Engineer: The target is a DUF4250 domain-containing protein from Gammaproteobacteria.

Target sequence: MELEHPEHLNPFILLGIVNEKLRLTCNSLDQLADEMDMSKQEIESQLHKIRFHYQPLNNQFVQD

Starting antibody Fv, numbered sequentially along each chain: VH: QVQLVQSGAEVKKPGSSVKVSCKASGYTSNNATVHWVRQAPGQGLEWMGEIILFFGRIDYNQRFKGRVTITADESTSTAYMELSSLRSEDTAVYYCARTQYSDDDDIEIWGQGTLVTVSS VL: DIVMTQTPLSLSVTPGQPASISCRSSQSVQLGGGTALLHWYLQKPGQSPQLLIYEASKRASGVPDRFSGSGSGTDFTLKISRVEAEDVGVYYCMQSATKPDTFGQGTKLEIK

Modelled complex:
Amino acid sequence: MELEHPEHLNPFILLGIVNEKLRLTCNSLDQLADEMDMSKQEIESQLHKIRFHYQPLNNQFVQD
Amino acid sequence: QVQLVQSGAEVKKPGSSVKVSCKASGYTSNNATVHWVRQAPGQGLEWMGEIILFFGRIDYNQRFKGRVTITADESTSTAYMELSSLRSEDTAVYYCARTQYSDDDDIEIWGQGTLVTVSS
Amino acid sequence: DIVMTQTPLSLSVTPGQPASISCRSSQSVQLGGGTALLHWYLQKPGQSPQLLIYEASKRASGVPDRFSGSGSGTDFTLKISRVEAEDVGVYYCMQSATKPDTFGQGTKLEIK
């Protein structure tokens, strides 16, 4: 059900969720994708809509 | 569905400014980005800049050297693009395009275009 | 700025026949996780541009399945399996991976 994953619906909500997980429990984009049951491409695509990209050195999505 | 209606065609003299409006009618929310793109007669498309409405973040194509100002008025669901120090090379159709974020059906909508003619 | 180069610049196609348009970028438009930020637009005569394909291969809502995109890195292709009269216009590729966003020079498609 699409409503089960509201973060797939709104990149602004997704940003908050993914960066919290990357700060607390996930050490990489790969691990994040596994935990969220989303592909890396889907996460990247959603957050690039608001001009955020994954920065490996910080393990965070940051503004372009 | 959302529609974008732009302000009407304008004829301007070199050195002056133009401000084009882009009003979203129908359902709107701040979960959107508005882009500005221009097209000189018989030419291709050129990205001018954008405003990400949720953050109020504005980014410009530096090619315009600070001549472009993008703003938005949430109370009227209207975005604006102002181009200053007009030159004849700025004669173009100016488009706004809005990406409305939602479920898997993100929608990108374009305004009808605004012809700006710069001549002596 | 990333330069986007389209080939051919002009196509004349018999209705019902396929068409193919190439787009090459001066540097990769693919993100670290694999997403290609390469998009295709159609501008029909007298109309505003409309999004056809986003992220190299994903069709925008309402776009017929005769349109498909493929490619990665710096080389991308738009294909129309069977051209119809309503497909006439100018096709643009566009990248959003590196600001400023940039378009190819356009490919004009005509019916022969």

Analyst: All structures and outcomes here are computed predictions, not measurements.

Engineer: Determine whether binding rises after heavy-chain Ile52Val and Ser102Leu. Ile52 rests against target Phe12, Ile50 and Arg51, while Ser102 grazes target His8 and Leu9.

Analyst: No, predicted binding falls. The mutant has no reliable pose, so contacts cannot explain the loss. The starting design remains the baseline.

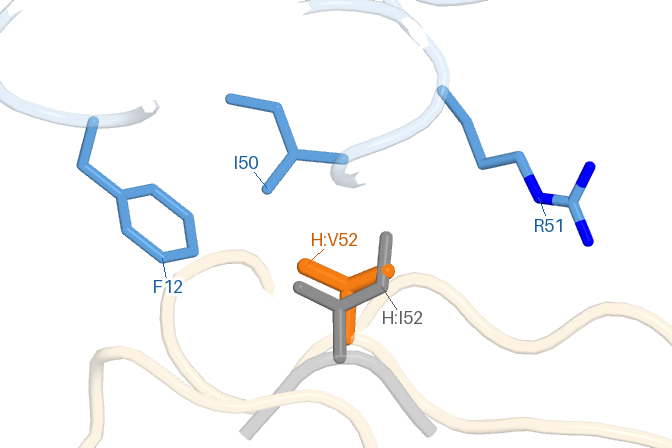
Heavy-chain Ile52Val beside target Phe12, Ile50 and Arg51, with the old side chain gray, the new one orange and target residues blue. In every panel, a dashed line is a polar contact in that particular model; some don't hold up in repeat predictions, and the text doesn't count them.

Engineer: Would you expect heavy-chain Asp106Ser with light-chain Gly33Arg to help engagement? Asp106 forms a salt bridge with target Lys49, and Gly33's backbone hydrogen-bonds to target Gln41 and Glu44.

Analyst: No, they should hinder it severely. No dependable pose emerges. Losing the charge pair or crowding the loop could be responsible.

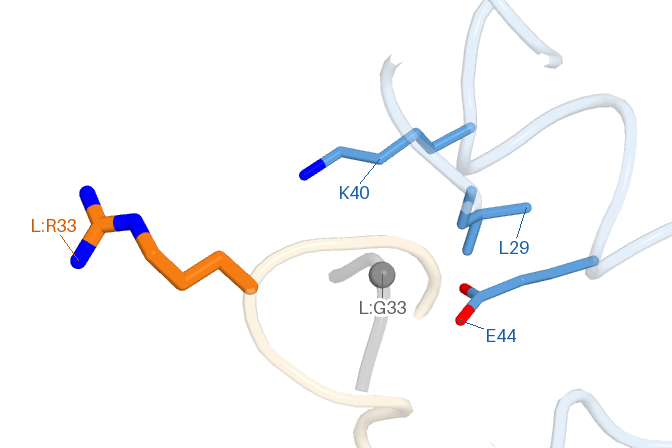
Light-chain Gly33Arg, overlaid on the baseline pose, near target Leu29, Lys40 and Glu44.

Engineer: Light-chain Leu37 lies against target His48. Would dropping Leu37Asp from the panel mean missing a better binder?

Analyst: No, it is predicted to bind about the same. Aspartate hydrogen-bonds to His48, but light-chain Gly33 loses its backbone bonds, so gains and losses may cancel.

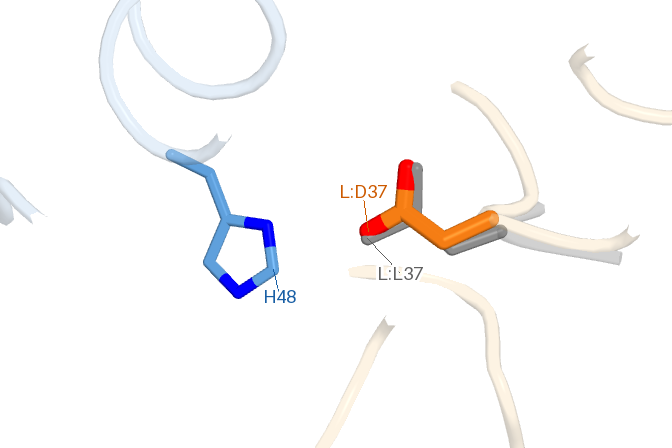
Light-chain Leu37Asp beside target His48, with the old binder overlaid on the new pose.

Engineer: Does binding rise after heavy-chain Asp103Asn and light-chain Asp101Tyr? Asp103 touches target Leu9, and Asp101 pairs with target Arg51.

Analyst: No, predicted binding falls sharply, leaving no trustworthy pose. Removing a countercharge from Arg51 may matter, but neither substitution is isolated.

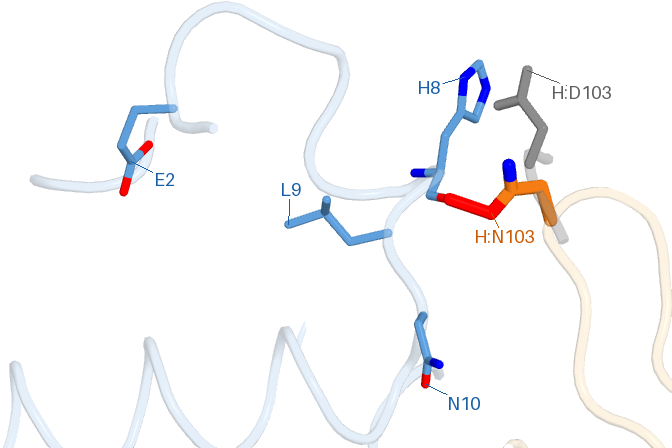
Heavy-chain Asp103Asn near target Glu2, His8, Leu9 and Asn10.

Engineer: Would you expect light-chain Leu37Phe to help at that contact with target His48?

Analyst: Yes, it should help, and it becomes the baseline. Phenylalanine meets both His48 and Ser45 on the target helix, while light-chain Thr35 gains a hydrogen bond to Ser45. The loop may sit more snugly as a result.

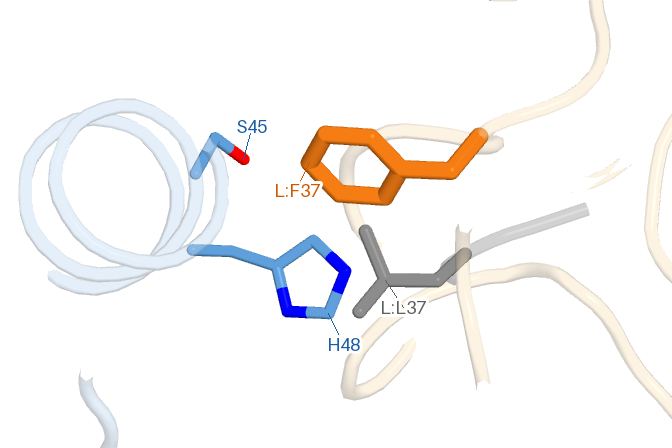
Light-chain Leu37Phe beside target Ser45 and His48.

Engineer: Would I miss a better binder by dropping light-chain Thr35Tyr with Asp101Asn? Those positions hold target Ser45 and Arg51, respectively.

Analyst: No, expected binding is similar, so the baseline stays. Tyrosine reaches target Gln46 and Lys49. Asparagine makes no lasting contact, and heavy-chain Glu50 also loses its bridge to Arg51, but heavy-chain Asp59 forms one, perhaps compensating.

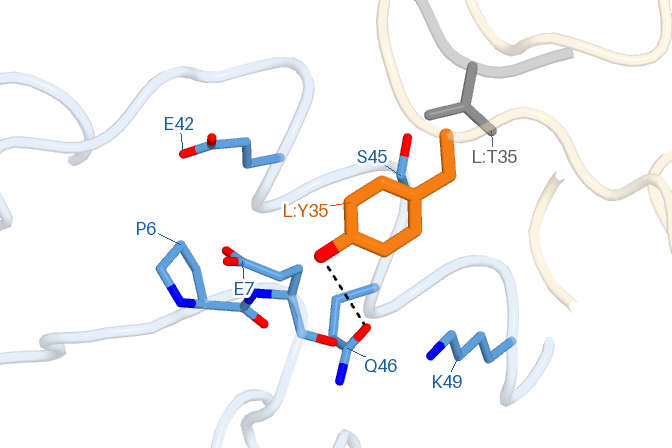
Light-chain Thr35Tyr near target Ser45, Gln46 and Lys49.

Engineer: Determine whether binding rises after heavy-chain Arg57Lys and light-chain Gly34Phe. Arg57 hydrogen-bonds to target Gln63, and Gly34 brushes target Gln41.

Analyst: No, computed binding falls steeply. Lysine touches Gln63 without the hydrogen bond, and phenylalanine lies against target Lys40 and Gln41. That missing bond, or the loss of glycine's flexibility, may outweigh the added packing.

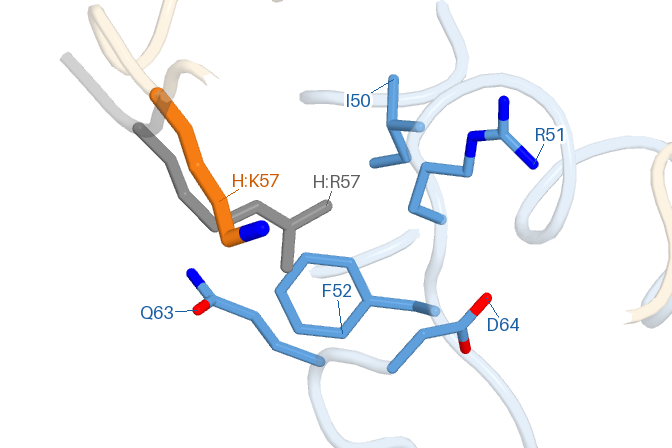
Heavy-chain Arg57Lys near target Arg51, Gln63 and Asp64.

Engineer: Should heavy-chain Tyr101Trp with light-chain Phe37Thr help engagement? Tyr101 nestles among target Pro11, Phe12, Lys49 and Ile50, hydrogen-bonding to Lys49's backbone. Phe37 covers target Ser45 and His48.

Analyst: No, they should hinder it. Tryptophan keeps the packing but loses the backbone bond, and threonine reaches only His48. Either change could contribute.

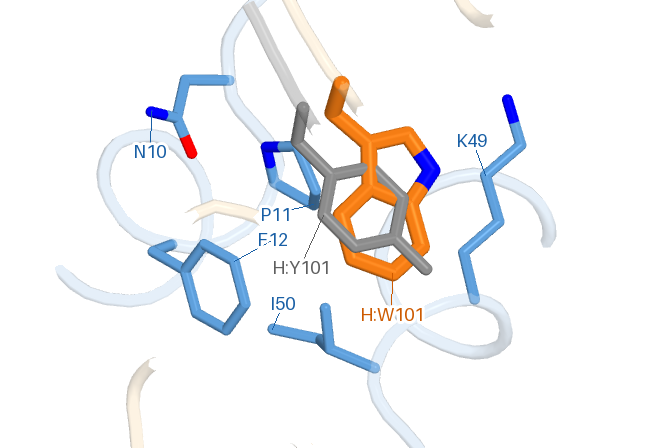
Heavy-chain Tyr101Trp among target Pro11, Phe12, Lys49 and Ile50.

Engineer: Suppose I drop heavy-chain Asn31Tyr with light-chain Gly32Asn. Asn31 contacts target Phe12, and Gly32 skims target Gln41. Would I miss a better binder?

Analyst: Yes, keep this mutant as the baseline; it is predicted to bind better. Tyrosine spreads across target Asn10, Phe12 and Ile13, and the new asparagine hydrogen-bonds to target Glu44. Broader packing and the polar contact may both contribute.

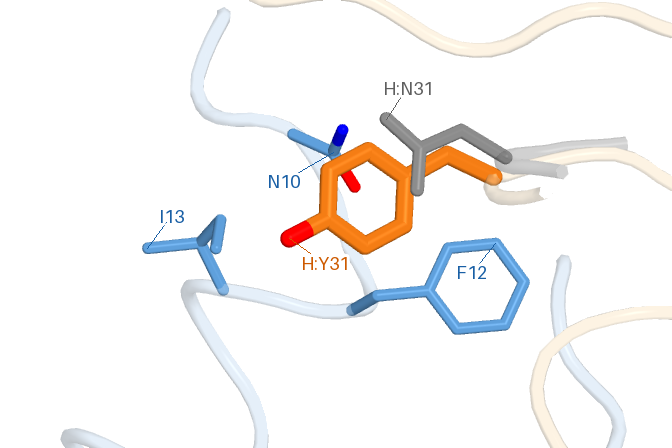
Heavy-chain Asn31Tyr beside target Asn10, Phe12 and Ile13.

Engineer: Does binding rise after heavy-chain Tyr101Glu and Ser102Asp? Tyr101 spans target Pro11, Phe12, Lys49 and Ile50, while Ser102 only grazes target His8 through Asn10.

Analyst: No, modelled binding drops greatly. The pose shifts, glutamate loses Lys49 and Ile50, and aspartate finds no stable partner. Charge probably suits this largely nonpolar patch poorly.

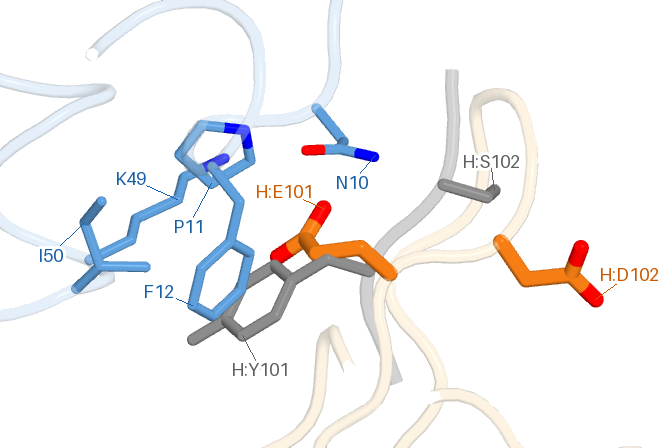
Heavy-chain Tyr101Glu and Ser102Asp near target Pro11, Phe12, Lys49 and Ile50.

Engineer: Would you expect heavy-chain Phe55Leu to help? The ring sits against target Phe12, Leu15 and Phe52.

Analyst: No, it should hinder engagement. Leucine retains both aromatic neighbors but misses Leu15. This lone substitution suggests that the patch needs a ring's size and shape as well as hydrophobicity.

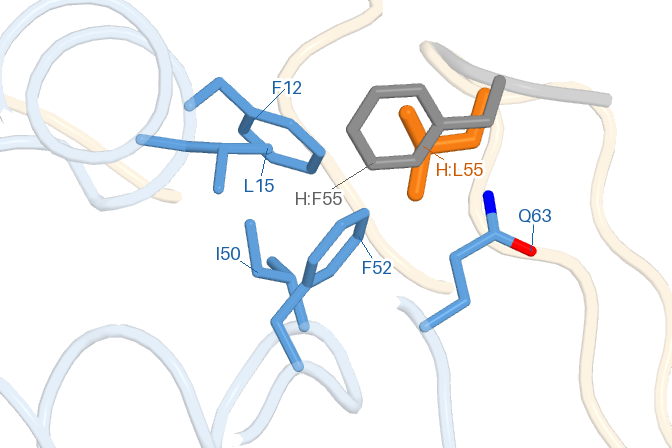
Heavy-chain Phe55Leu among target Phe12, Leu15, Ile50 and Phe52.

Engineer: Would dropping heavy-chain Tyr31Phe with light-chain Lys99Thr cost me a better binder? Tyr31 covers target Asn10, Phe12 and Ile13, and Lys99 leans on target Arg51.

Analyst: Yes, predicted binding improves, making this the baseline. Phenylalanine keeps the same neighbors, so the hydroxyl looks dispensable. Threonine hardly reaches Arg51, while heavy-chain Arg57 now meets it and bonds to its backbone. Removing a positive charge beside Arg51 may help, though the substitutions' effects cannot be separated.

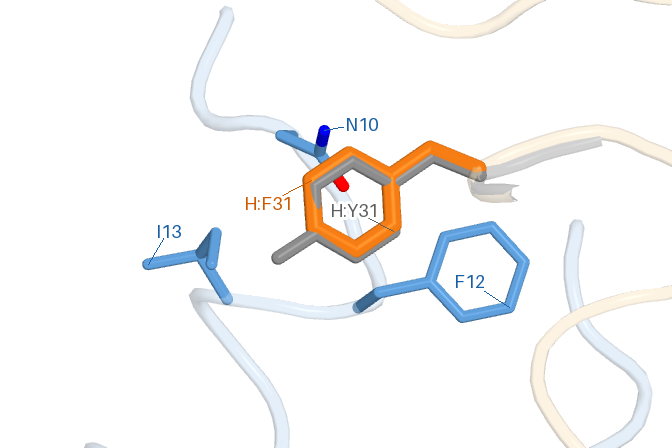
Heavy-chain Tyr31Phe beside target Asn10, Phe12 and Ile13.

Engineer: Determine whether binding rises after heavy-chain Asp106Arg, at the salt bridge with target Lys49.

Analyst: No, it is predicted to fall sharply. Arginine holds no steady contact and the pose moves, separating heavy-chain Phe31 from target Asn10 and breaking light-chain Asn32's bond to target Glu44. Reversing the charge likely turns attraction to Lys49 into repulsion.

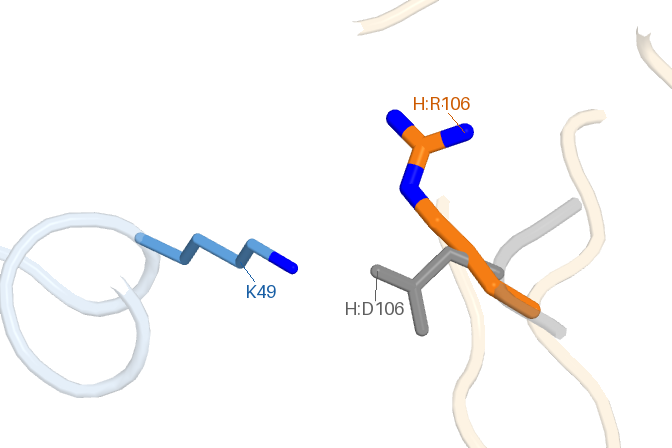
Heavy-chain Asp106Arg with target Lys49.

Engineer: Should heavy-chain Tyr101Glu with light-chain Gly34Leu help? Tyr101 engages target Pro11, Phe12 and Lys49, while Gly34 just reaches target Gln41.

Analyst: No, they should hinder engagement greatly. Leucine adds packing against target Lys40, Gln41 and Glu44, but glutamate makes only glancing contacts. Both mutants carrying Tyr101Glu fare badly, which implicates the lost ring without isolating it.

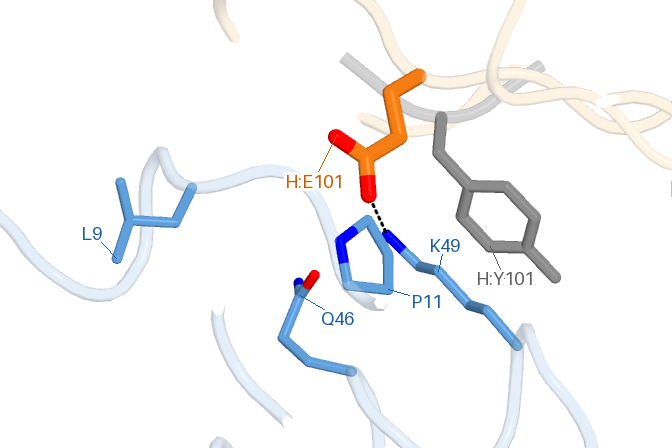
Heavy-chain Tyr101Glu near target Leu9, Pro11 and Lys49, with the old binder overlaid on the new pose.

Engineer: Would I miss a better binder by dropping light-chain Leu31Ile with Phe37Ile? Both original residues touch target His48; Leu31 also meets target Glu44, and Phe37 target Ser45.

Analyst: No, predicted binding is about level, and the baseline stands. Both isoleucines keep only His48, while heavy-chain Ile52 and Asp103 gain packing, possibly compensating. A ring at light-chain position 37 therefore seems not to be essential.

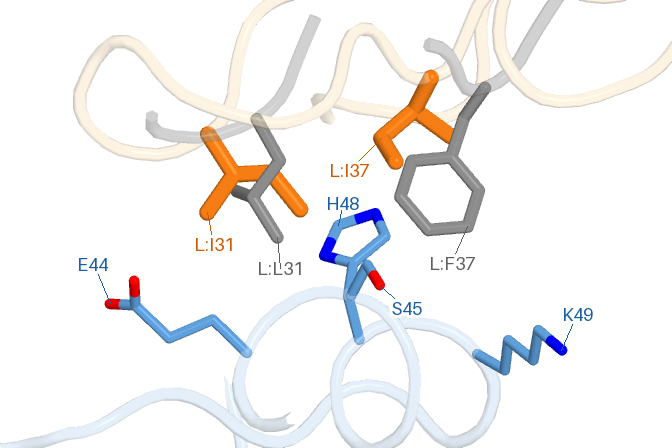
Light-chain Leu31Ile and Phe37Ile near target Glu44, Ser45, His48 and Lys49.

Engineer: Does binding rise after heavy-chain Phe55Val and Tyr101Phe? Phe55 contacts target Phe12, Leu15, Ile50 and Phe52. Tyr101 rests on target Pro11, Phe12 and Lys49, bonding to that lysine's backbone.

Analyst: No, computed binding falls. Valine loses Leu15 and Ile50, and the new phenylalanine packs broadly but lacks the hydroxyl for the backbone bond. Either loss could explain it.

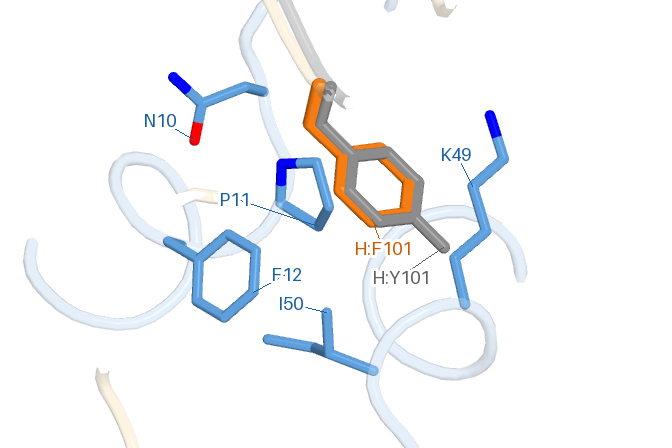
Heavy-chain Tyr101Phe among target Pro11, Phe12, Lys49 and Ile50.

Engineer: Would you expect light-chain Glu55Ile to help? The glutamate forms a salt bridge with target Lys49.

Analyst: No, it should hinder engagement. Isoleucine makes no persistent contact, suggesting that Lys49 benefits from an acidic partner on each chain.

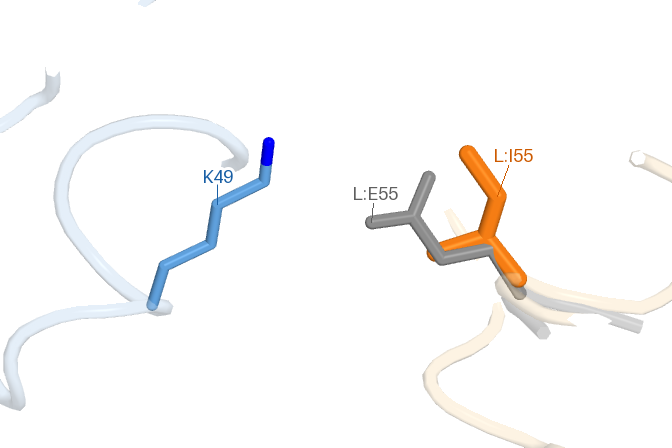
Light-chain Glu55Ile with target Lys49.

Engineer: Which design comes out best overall?

Analyst: The one carrying heavy-chain Asn31Phe and light-chain Gly32Asn, Leu37Phe and Lys99Thr. It is predicted to bind far better than the start, with a confidently modelled interface.

Its sequence: VH: QVQLVQSGAEVKKPGSSVKVSCKASGYTSNFATVHWVRQAPGQGLEWMGEIILFFGRIDYNQRFKGRVTITADESTSTAYMELSSLRSEDTAVYYCARTQYSDDDDIEIWGQGTLVTVSS VL: DIVMTQTPLSLSVTPGQPASISCRSSQSVQLNGGTAFLHWYLQKPGQSPQLLIYEASKRASGVPDRFSGSGSGTDFTLKISRVEAEDVGVYYCMQSATTPDTFGQGTKLEIK

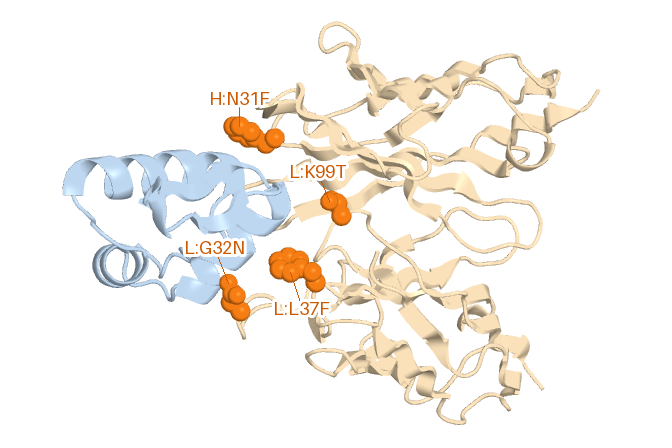
The final complex, with the target pale blue, the binder pale orange and side chains that differ from the start as orange spheres.

Engineer: What does this target want from a binder?

Analyst: The predictions favor aromatic rings around target Phe12: phenylalanine at heavy-chain positions 31 and 55, and tyrosine at heavy-chain 101, which also bonds to the backbone of target Lys49.

They favor acids facing the target's positive charges, with heavy-chain Asp106 and light-chain Glu55 at Lys49. Heavy-chain Glu50 and light-chain Asp101 serve target Arg51, though its partners seem exchangeable. Nearby, the best design keeps heavy-chain Arg57 for backbone hydrogen bonds and has neutral threonine at light-chain 99.

Along target Glu44, Ser45 and His48, they favor hydrogen bonds from light-chain Asn32 and Thr35 and packing from light-chain Leu31 and Phe37, with some latitude in shape.

They argue against shrinking heavy-chain Phe55, putting an acid at heavy-chain 101, or removing the acids beside target Lys49. Bulky replacements for light-chain Gly33 and Gly34 also look risky, although that evidence comes only from paired substitutions.